Student: How does a binder grip a site where greasy side chains lie among charged ones, on exposed strands and loops? That is the problem posed by UPF0102 protein HY375_02725 from Berkelbacteria bacterium.

The target is: MARHLDLGRSGEDRAAKYLQSIGYRIIERNKRYPLGEIDIVAKDGSSLVLVEVKAGRTGKYGYAFERVGTQKKQKLRNLARRFSQEHPKAVHRIDLINVDSATDEVLHIPNAVQSF

The starting minibinder is: SLKIRKKQLEKTKKKAKKALKKGIKPAKKAVKAIKKVLAAKDLKKASKKMLKSLMKNGFPAPSSAYKSEQDKLLVQPLQADFIFTLIEIQQ

Tutor: It has to cover nonpolar surface without stranding polar groups. All structures and binding outcomes here are predictions, with no measured affinities behind them. Mutations are in the binder, and the residues they touch are the target's. Each mutant is compared with the baseline, the best design so far.

Student: Take serine 63 to histidine, isoleucine 87 to lysine and glutamate 88 to tyrosine. Ser63 hydrogen-bonds to Asp44, Ile87 rests on Phe65, and Glu88 pairs with Arg67. Should this combination be avoided?

Tutor: Yes, predicted binding drops sharply, with no reliable placement. Putting a positive charge near Arg67 while removing its acidic partner may be responsible.

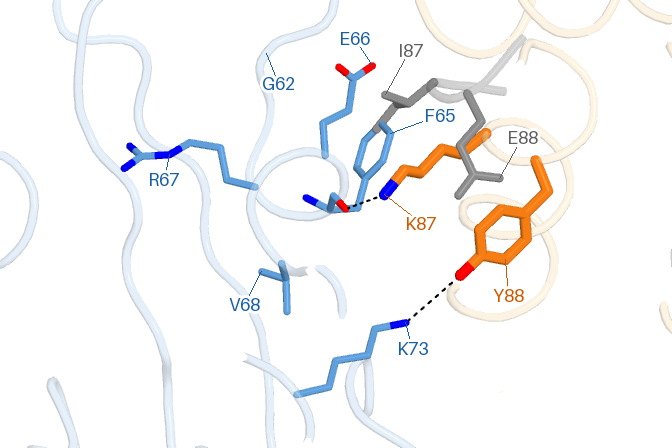
Isoleucine 87 to lysine and glutamate 88 to tyrosine near target Phe65 and Arg67, with old side chains gray, new ones orange and target residues blue. In every panel, a dashed line is a polar contact in that particular model; the text goes by what most predictions agree on, which may be fewer bonds.

Student: Do proline 77 to glycine, phenylalanine 84 to methionine and isoleucine 87 to glutamate strengthen binding? Pro77 touches Asn111 and Gln114, Phe84 contacts Glu66, Arg67, Leu96, Ile109 and Ala112, and Ile87 meets Phe65.

Tutor: No, predicted binding weakens. Gly77 and Met84 only graze the target. Glu87 still meets Phe65 but sits near Glu66, where like charges probably repel.

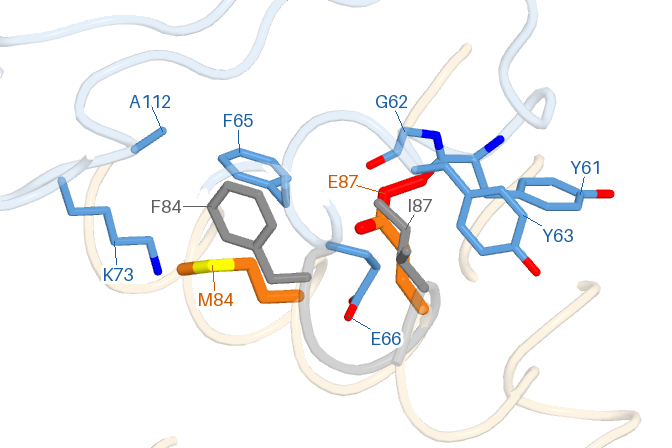
Phenylalanine 84 to methionine and isoleucine 87 to glutamate near target Phe65, Glu66 and Ala112.

Student: Gln76 lies on Pro110, Pro77 on Asn111 and Gln114, and Asp81 pairs with Arg67. Is the mutant with glutamine 76 to leucine, proline 77 to valine and aspartate 81 to glutamate better, worse or the same?

Tutor: Far worse in the prediction, with no dependable complex. Glutamate keeps the charge and leucine could suit Pro110, so the cause is unclear.

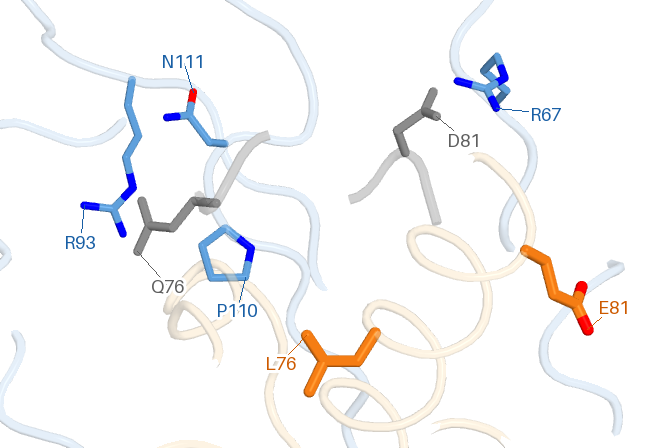
Glutamine 76 to leucine and aspartate 81 to glutamate, overlaid on the baseline pose near target Arg67 and Pro110.

Student: Should lysine 48 to phenylalanine, glutamine 76 to isoleucine and phenylalanine 84 to glutamine be avoided? Lys48 has no lasting contact, Gln76 touches Pro110, and Phe84 has its broad patch around Ile109.

Tutor: No, they boost predicted binding, and all three enter the baseline. The pose shifts, with Phe48 against Lys60, Tyr61, Gly62 and Phe65, and Ile76 against Arg93 and Pro110. Gln84 keeps Ile109, and the binder's Leu51 gains Leu107. The new nonpolar packing plausibly outweighs what Phe84 provided.

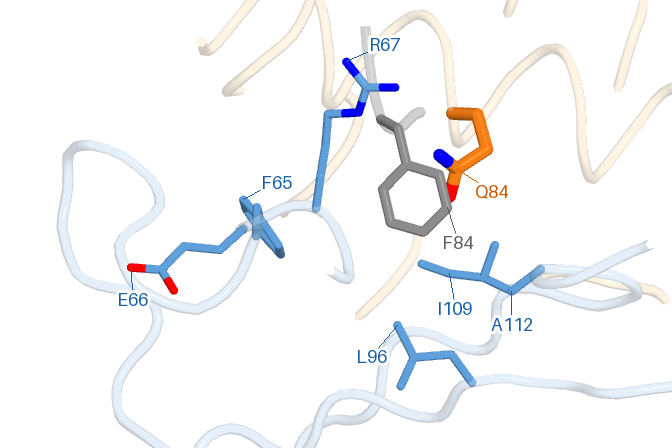
Phenylalanine 84 to glutamine near target Arg67, Ile109 and Ala112.

Student: Do proline 60 to tyrosine, glutamine 84 to phenylalanine and isoleucine 87 to methionine strengthen binding? Pro60 lies on His108 and Pro110, Gln84 on Ile109, and Ile87 on Phe65.

Tutor: No, binding is predicted to weaken. Phe84 reaches Arg67, Ile109 and Ala112, and Met87 adds Glu66, but Tyr60 finds no stable partner. The binder's Leu51 and Met55 lose Leu107 and Thr58, so local gains may cost packing elsewhere.

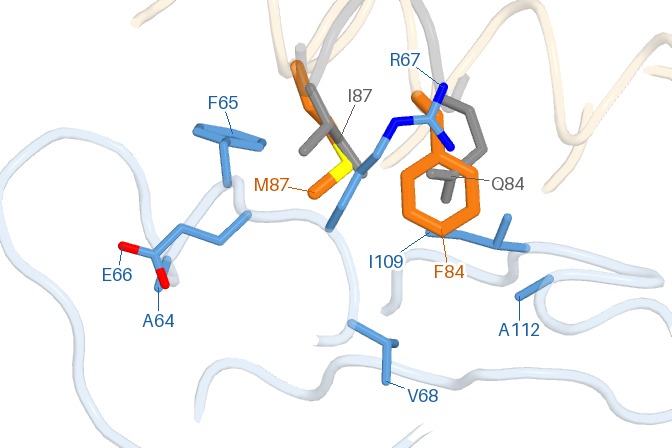
Isoleucine 87 to methionine and glutamine 84 to phenylalanine near target Phe65, Arg67 and Ile109.

Student: What about isoleucine 4 to lysine, alanine 80 to serine and isoleucine 87 to methionine: better, worse or the same? Ile4 has no lasting contact, Ala80 touches Asn111, and Ile87 touches Phe65.

Tutor: Better, as predicted binding goes, and this becomes the baseline. Ser80 hydrogen-bonds to the backbone of Pro110 and Asn111, while flexible Met87 spans Phe65, Arg67 and Ile109. Lys4 stays off the interface. The small hydroxyl and longer nonpolar chain both look useful, though neither is isolated.

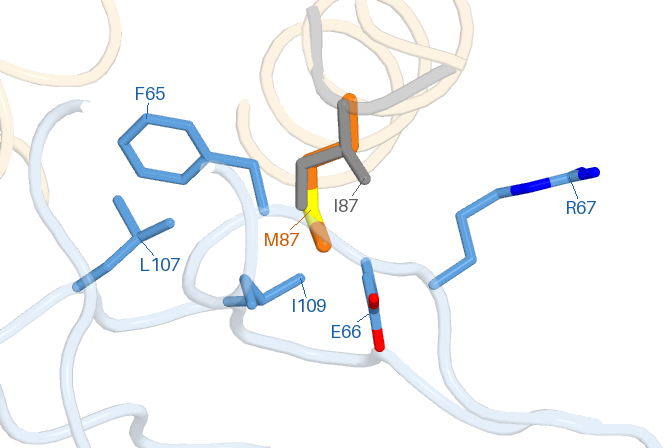
Isoleucine 87 to methionine near target Phe65, Arg67 and Ile109.

Student: Should phenylalanine 48 to isoleucine, methionine 55 to arginine and proline 62 to isoleucine be avoided? Phe48 contacts Phe65, Met55 covers Phe65, Glu105, Val106 and Leu107, and Pro62 meets Ile22.

Tutor: Yes, predicted binding falls steeply, and no convincing pose emerges. Despite nearby Glu105, Met55's patch is mostly greasy and probably a poor home for arginine.

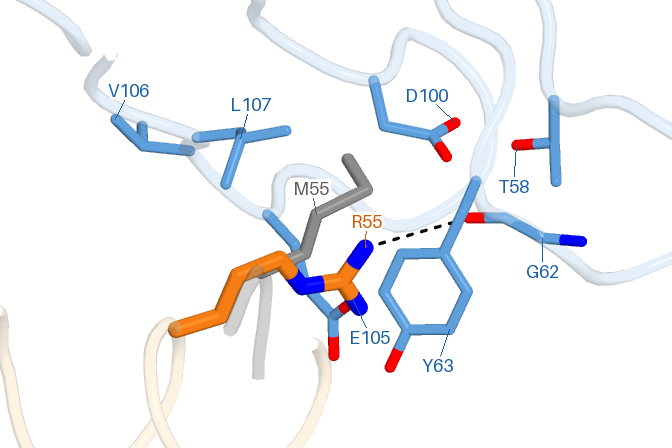
Methionine 55 to arginine near target Glu105, Val106 and Leu107.

Student: Do phenylalanine 48 to threonine, serine 63 to threonine and glutamine 79 to histidine strengthen binding? Phe48 lies on Phe65, Ser63 hydrogen-bonds to Asp44 and Ile22's backbone, and Gln79 brushes Pro110.

Tutor: No, predicted binding gets much weaker. Thr63 keeps those bonds and His79 still brushes Pro110, but Thr48 loses hold of the target. That points toward the missing aromatic ring.

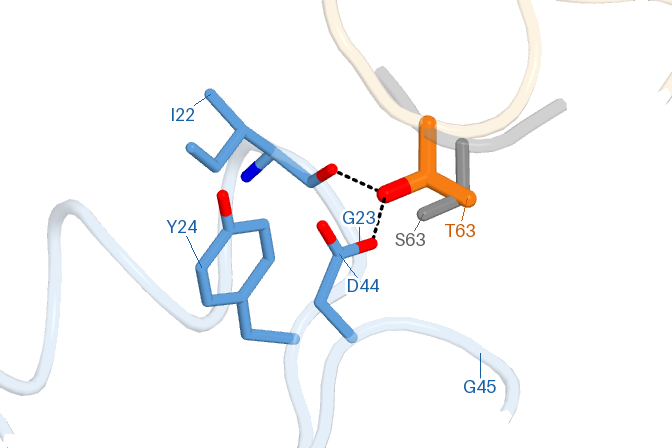
Serine 63 to threonine near target Ile22 and Asp44.

Student: In the binder's loop, Pro60 touches His108, while Gly58 and Ala61 have no regular partners. Is glycine 58 to asparagine with proline 60 to phenylalanine and alanine 61 to glycine better, worse or the same?

Tutor: Better by prediction, so all three carry forward. Asn58 hydrogen-bonds to Tyr18, Gly61 skims Tyr18 and Ile22, and Phe60 has no persistent contact. The binder's Lys52 gains a salt bridge to Glu105, though its Ser63 loses Asp44. The altered loop may let these new polar pairs form.

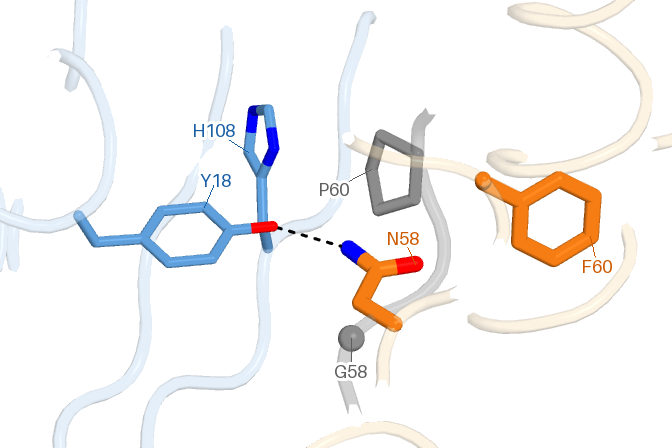
Proline 60 to phenylalanine and glycine 58 to asparagine near target Tyr18 and His108.

Student: Should leucine 73 to serine, isoleucine 83 to glycine and glutamine 90 to leucine be avoided? Leu73 grazes Ser47, Ile83 covers Leu107 and Ile109, and Gln90 has no steady partner.

Tutor: Yes, the predicted loss is large. Leu90 gains Tyr61 and Phe65, but Ser73 loses contact and Gly83 hardly reaches Ile109. Glycine probably uncovers the strand's greasy face and loosens the binder's helix.

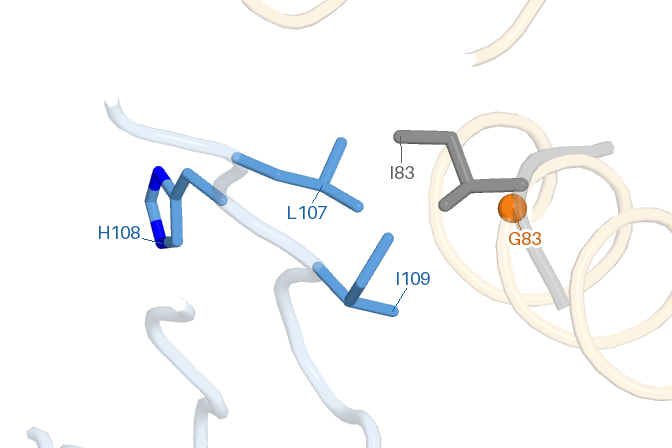
Isoleucine 83 to glycine near target Leu107 and Ile109.

Student: Do leucine 54 to phenylalanine, serine 80 to aspartate and glutamate 88 to aspartate strengthen binding? Leu54 skims Val106 and Leu107, Ser80 bonds to the Pro110 and Asn111 backbone, and Glu88 pairs with Arg67.

Tutor: No, modelled binding is far weaker, in a different pose. Phe54's backbone bonds to Asn78, Asp80 meets Pro34 and Arg82, and Asp88 has no firm partner. Aspartate cannot donate serine's hydrogen bond and is shorter than glutamate, which may undo both anchors.

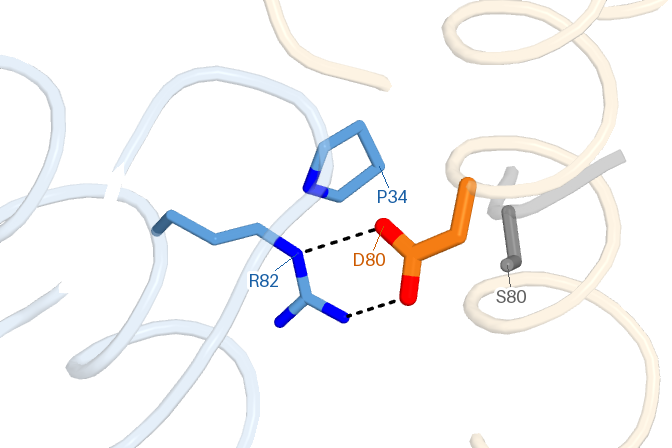
Serine 80 to aspartate near target Pro34 and Arg82, with the old binder overlaid on the new pose.

Student: Leu51 contacts Phe65 and Leu107, Gly61 skims Tyr18 and Ile22, and Glu69 lies on Gly45 and hydrogen-bonds to Ser46. Is leucine 51 to tryptophan with glycine 61 to valine and glutamate 69 to serine better, worse or the same?

Tutor: Much worse, the prediction says, with no trustworthy pose. Tryptophan and valine may crowd their sites, while serine may fall short of Ser46.

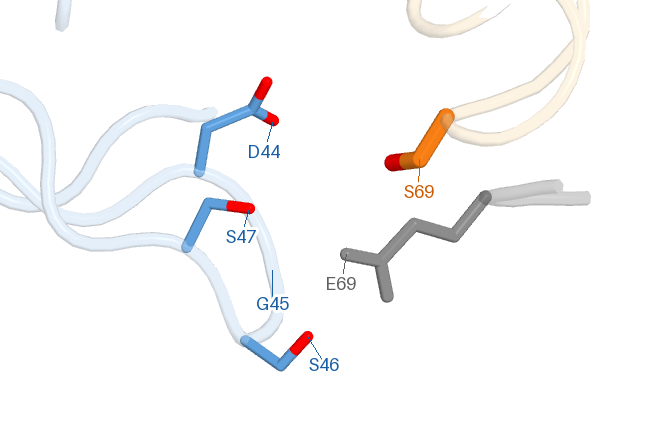
Glutamate 69 to serine near target Gly45 and Ser46.

Student: Should lysine 56 to glutamate, glutamate 69 to threonine and glutamine 84 to tryptophan be avoided? Lys56 touches Glu105, Glu69 holds Gly45 and Ser46, and Gln84 meets Ile109 and Ala112.

Tutor: Yes, expected binding drops heavily. Glu56 leaves Glu105, perhaps repelled, and Thr69 keeps only a bond to Ser46. Trp84 reaches Phe65 and Ile109, but the binder's Phe48 and Leu51 lose Phe65, suggesting that the big ring displaces them.

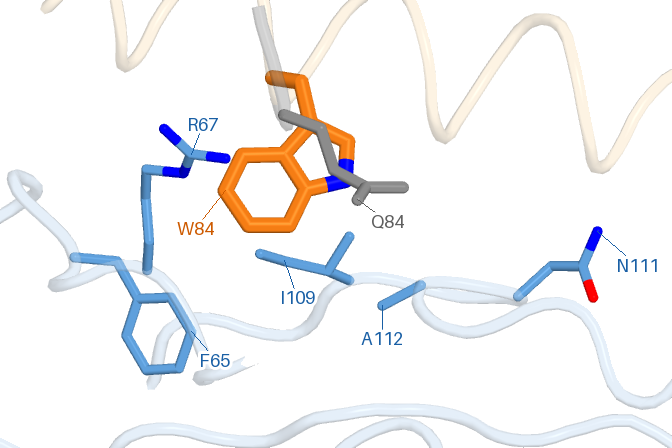
Glutamine 84 to tryptophan near target Phe65, Ile109 and Ala112.

Student: Do leucine 51 to isoleucine, isoleucine 76 to tryptophan and glutamate 88 to glutamine strengthen binding? Leu51 lies on Phe65 and Leu107, Ile76 on Arg93 and Pro110, and Glu88 pairs with Arg67.

Tutor: No, predicted binding is far weaker, and the placement is uncertain. Glutamine cannot form the salt bridge, and tryptophan may be too bulky beside Pro110.

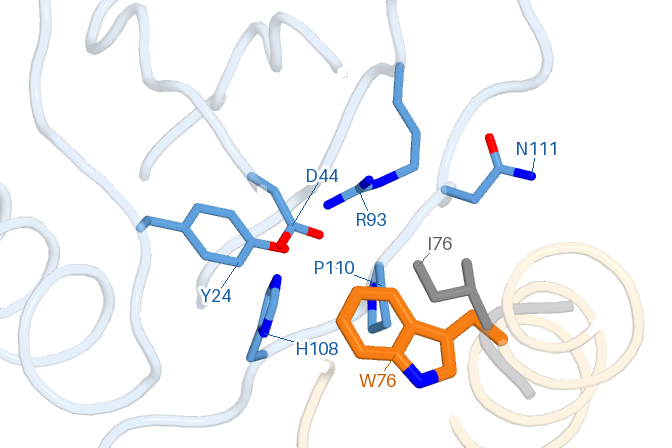
Isoleucine 76 to tryptophan near target Arg93 and Pro110.

Student: Lys72 pairs with Asp44, Met87 spans Phe65, Arg67 and Ile109, and Gln91 bonds to Phe65's backbone. Is lysine 72 to tryptophan with methionine 87 to proline and glutamine 91 to glutamate better, worse or the same?

Tutor: Far worse as computed, without a credible pose. The ion pair is sacrificed, and proline probably distorts the binder's helix.

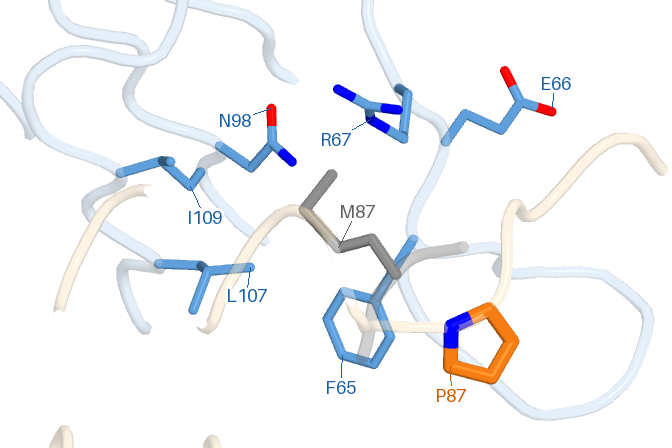
Methionine 87 to proline, overlaid on the baseline pose near target Phe65, Arg67 and Ile109.

Student: Should proline 62 to tryptophan, leucine 73 to histidine and isoleucine 76 to glutamate be avoided? Pro62 brushes Ile22, Leu73 brushes Ser47, and Ile76 rests on Arg93 and Pro110.

Tutor: Yes, predicted binding plunges, with no settled pose. Glutamate might pair with Arg93, but it would cover Pro110 poorly and could be repelled by Asp44.

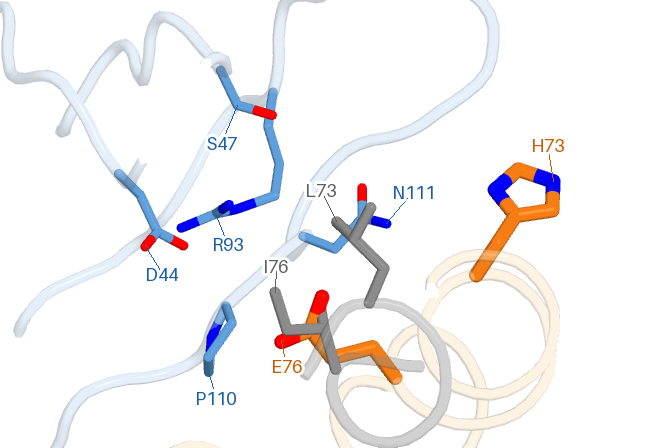
Isoleucine 76 to glutamate and leucine 73 to histidine near target Asp44, Arg93 and Pro110.

Student: Do glycine 61 to methionine, glutamate 69 to serine and serine 80 to leucine strengthen binding? Gly61 skims Tyr18 and Ile22, Glu69 bonds to Ser46, and Ser80 to the Pro110 and Asn111 backbone.

Tutor: No, binding is expected to be much weaker, and no clear pose forms. Leucine has no hydroxyl and may crowd that backbone, although either other mutation could contribute.

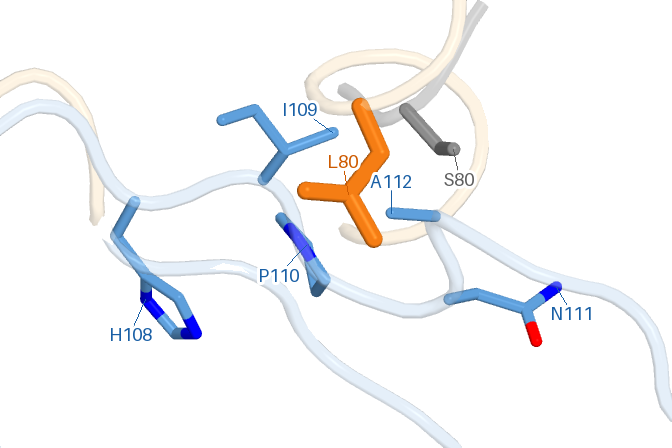
Serine 80 to leucine, overlaid on the baseline pose near target Pro110 and Asn111.

Student: Which design is best overall?

Tutor: The baseline carrying Lys4, Phe48, Asn58, Phe60, Gly61, Ile76, Ser80, Gln84 and Met87. It is predicted to bind far better than the start, with a confidently modelled interface.

Its sequence is: SLKKRKKQLEKTKKKAKKALKKGIKPAKKAVKAIKKVLAAKDLKKASFKMLKSLMKNNFFGPSSAYKSEQDKLLVIPLQSDFIQTLMEIQQ

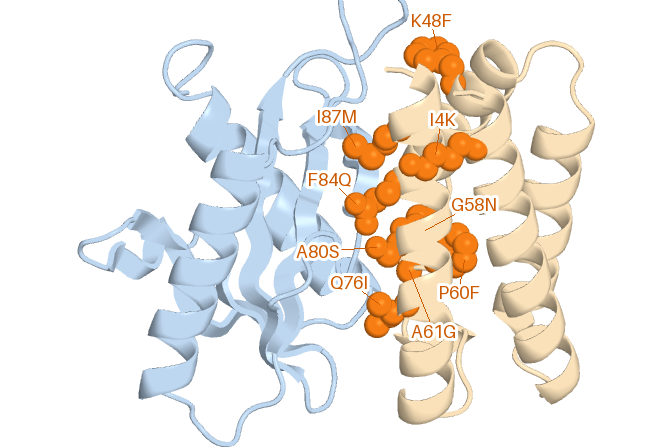
The final complex, with the target pale blue, the binder pale orange and side chains that differ from the start as orange spheres.

Student: So what does this target want from a binder?

Tutor: The predictions favor nonpolar cover for the target's Phe65, Leu107 and Ile109, supplied by the binder's aromatic Phe48 and aliphatic Leu51, Met55, Ile83 and Met87. Ile76 adds a compact greasy contact with Pro110, and glutamine suffices at position 84.

Around that core, they favor matched polar partners: binder Lys52 for Asp100 and Glu105, Lys72 for Asp44, Glu88 for Arg67, Glu69 for Ser46, Asn58 for Tyr18, and the small Ser63 and Ser80 for exposed target backbone.

Because mutations come in groups, individual blame remains an inference. Still, the predictions argue against charges at binder positions 55, 76 and 87, tryptophan at 51, 76 and 84, glycine or proline in place of the helical core residues, and giving up the ring at 48 or the hydroxyl at 80.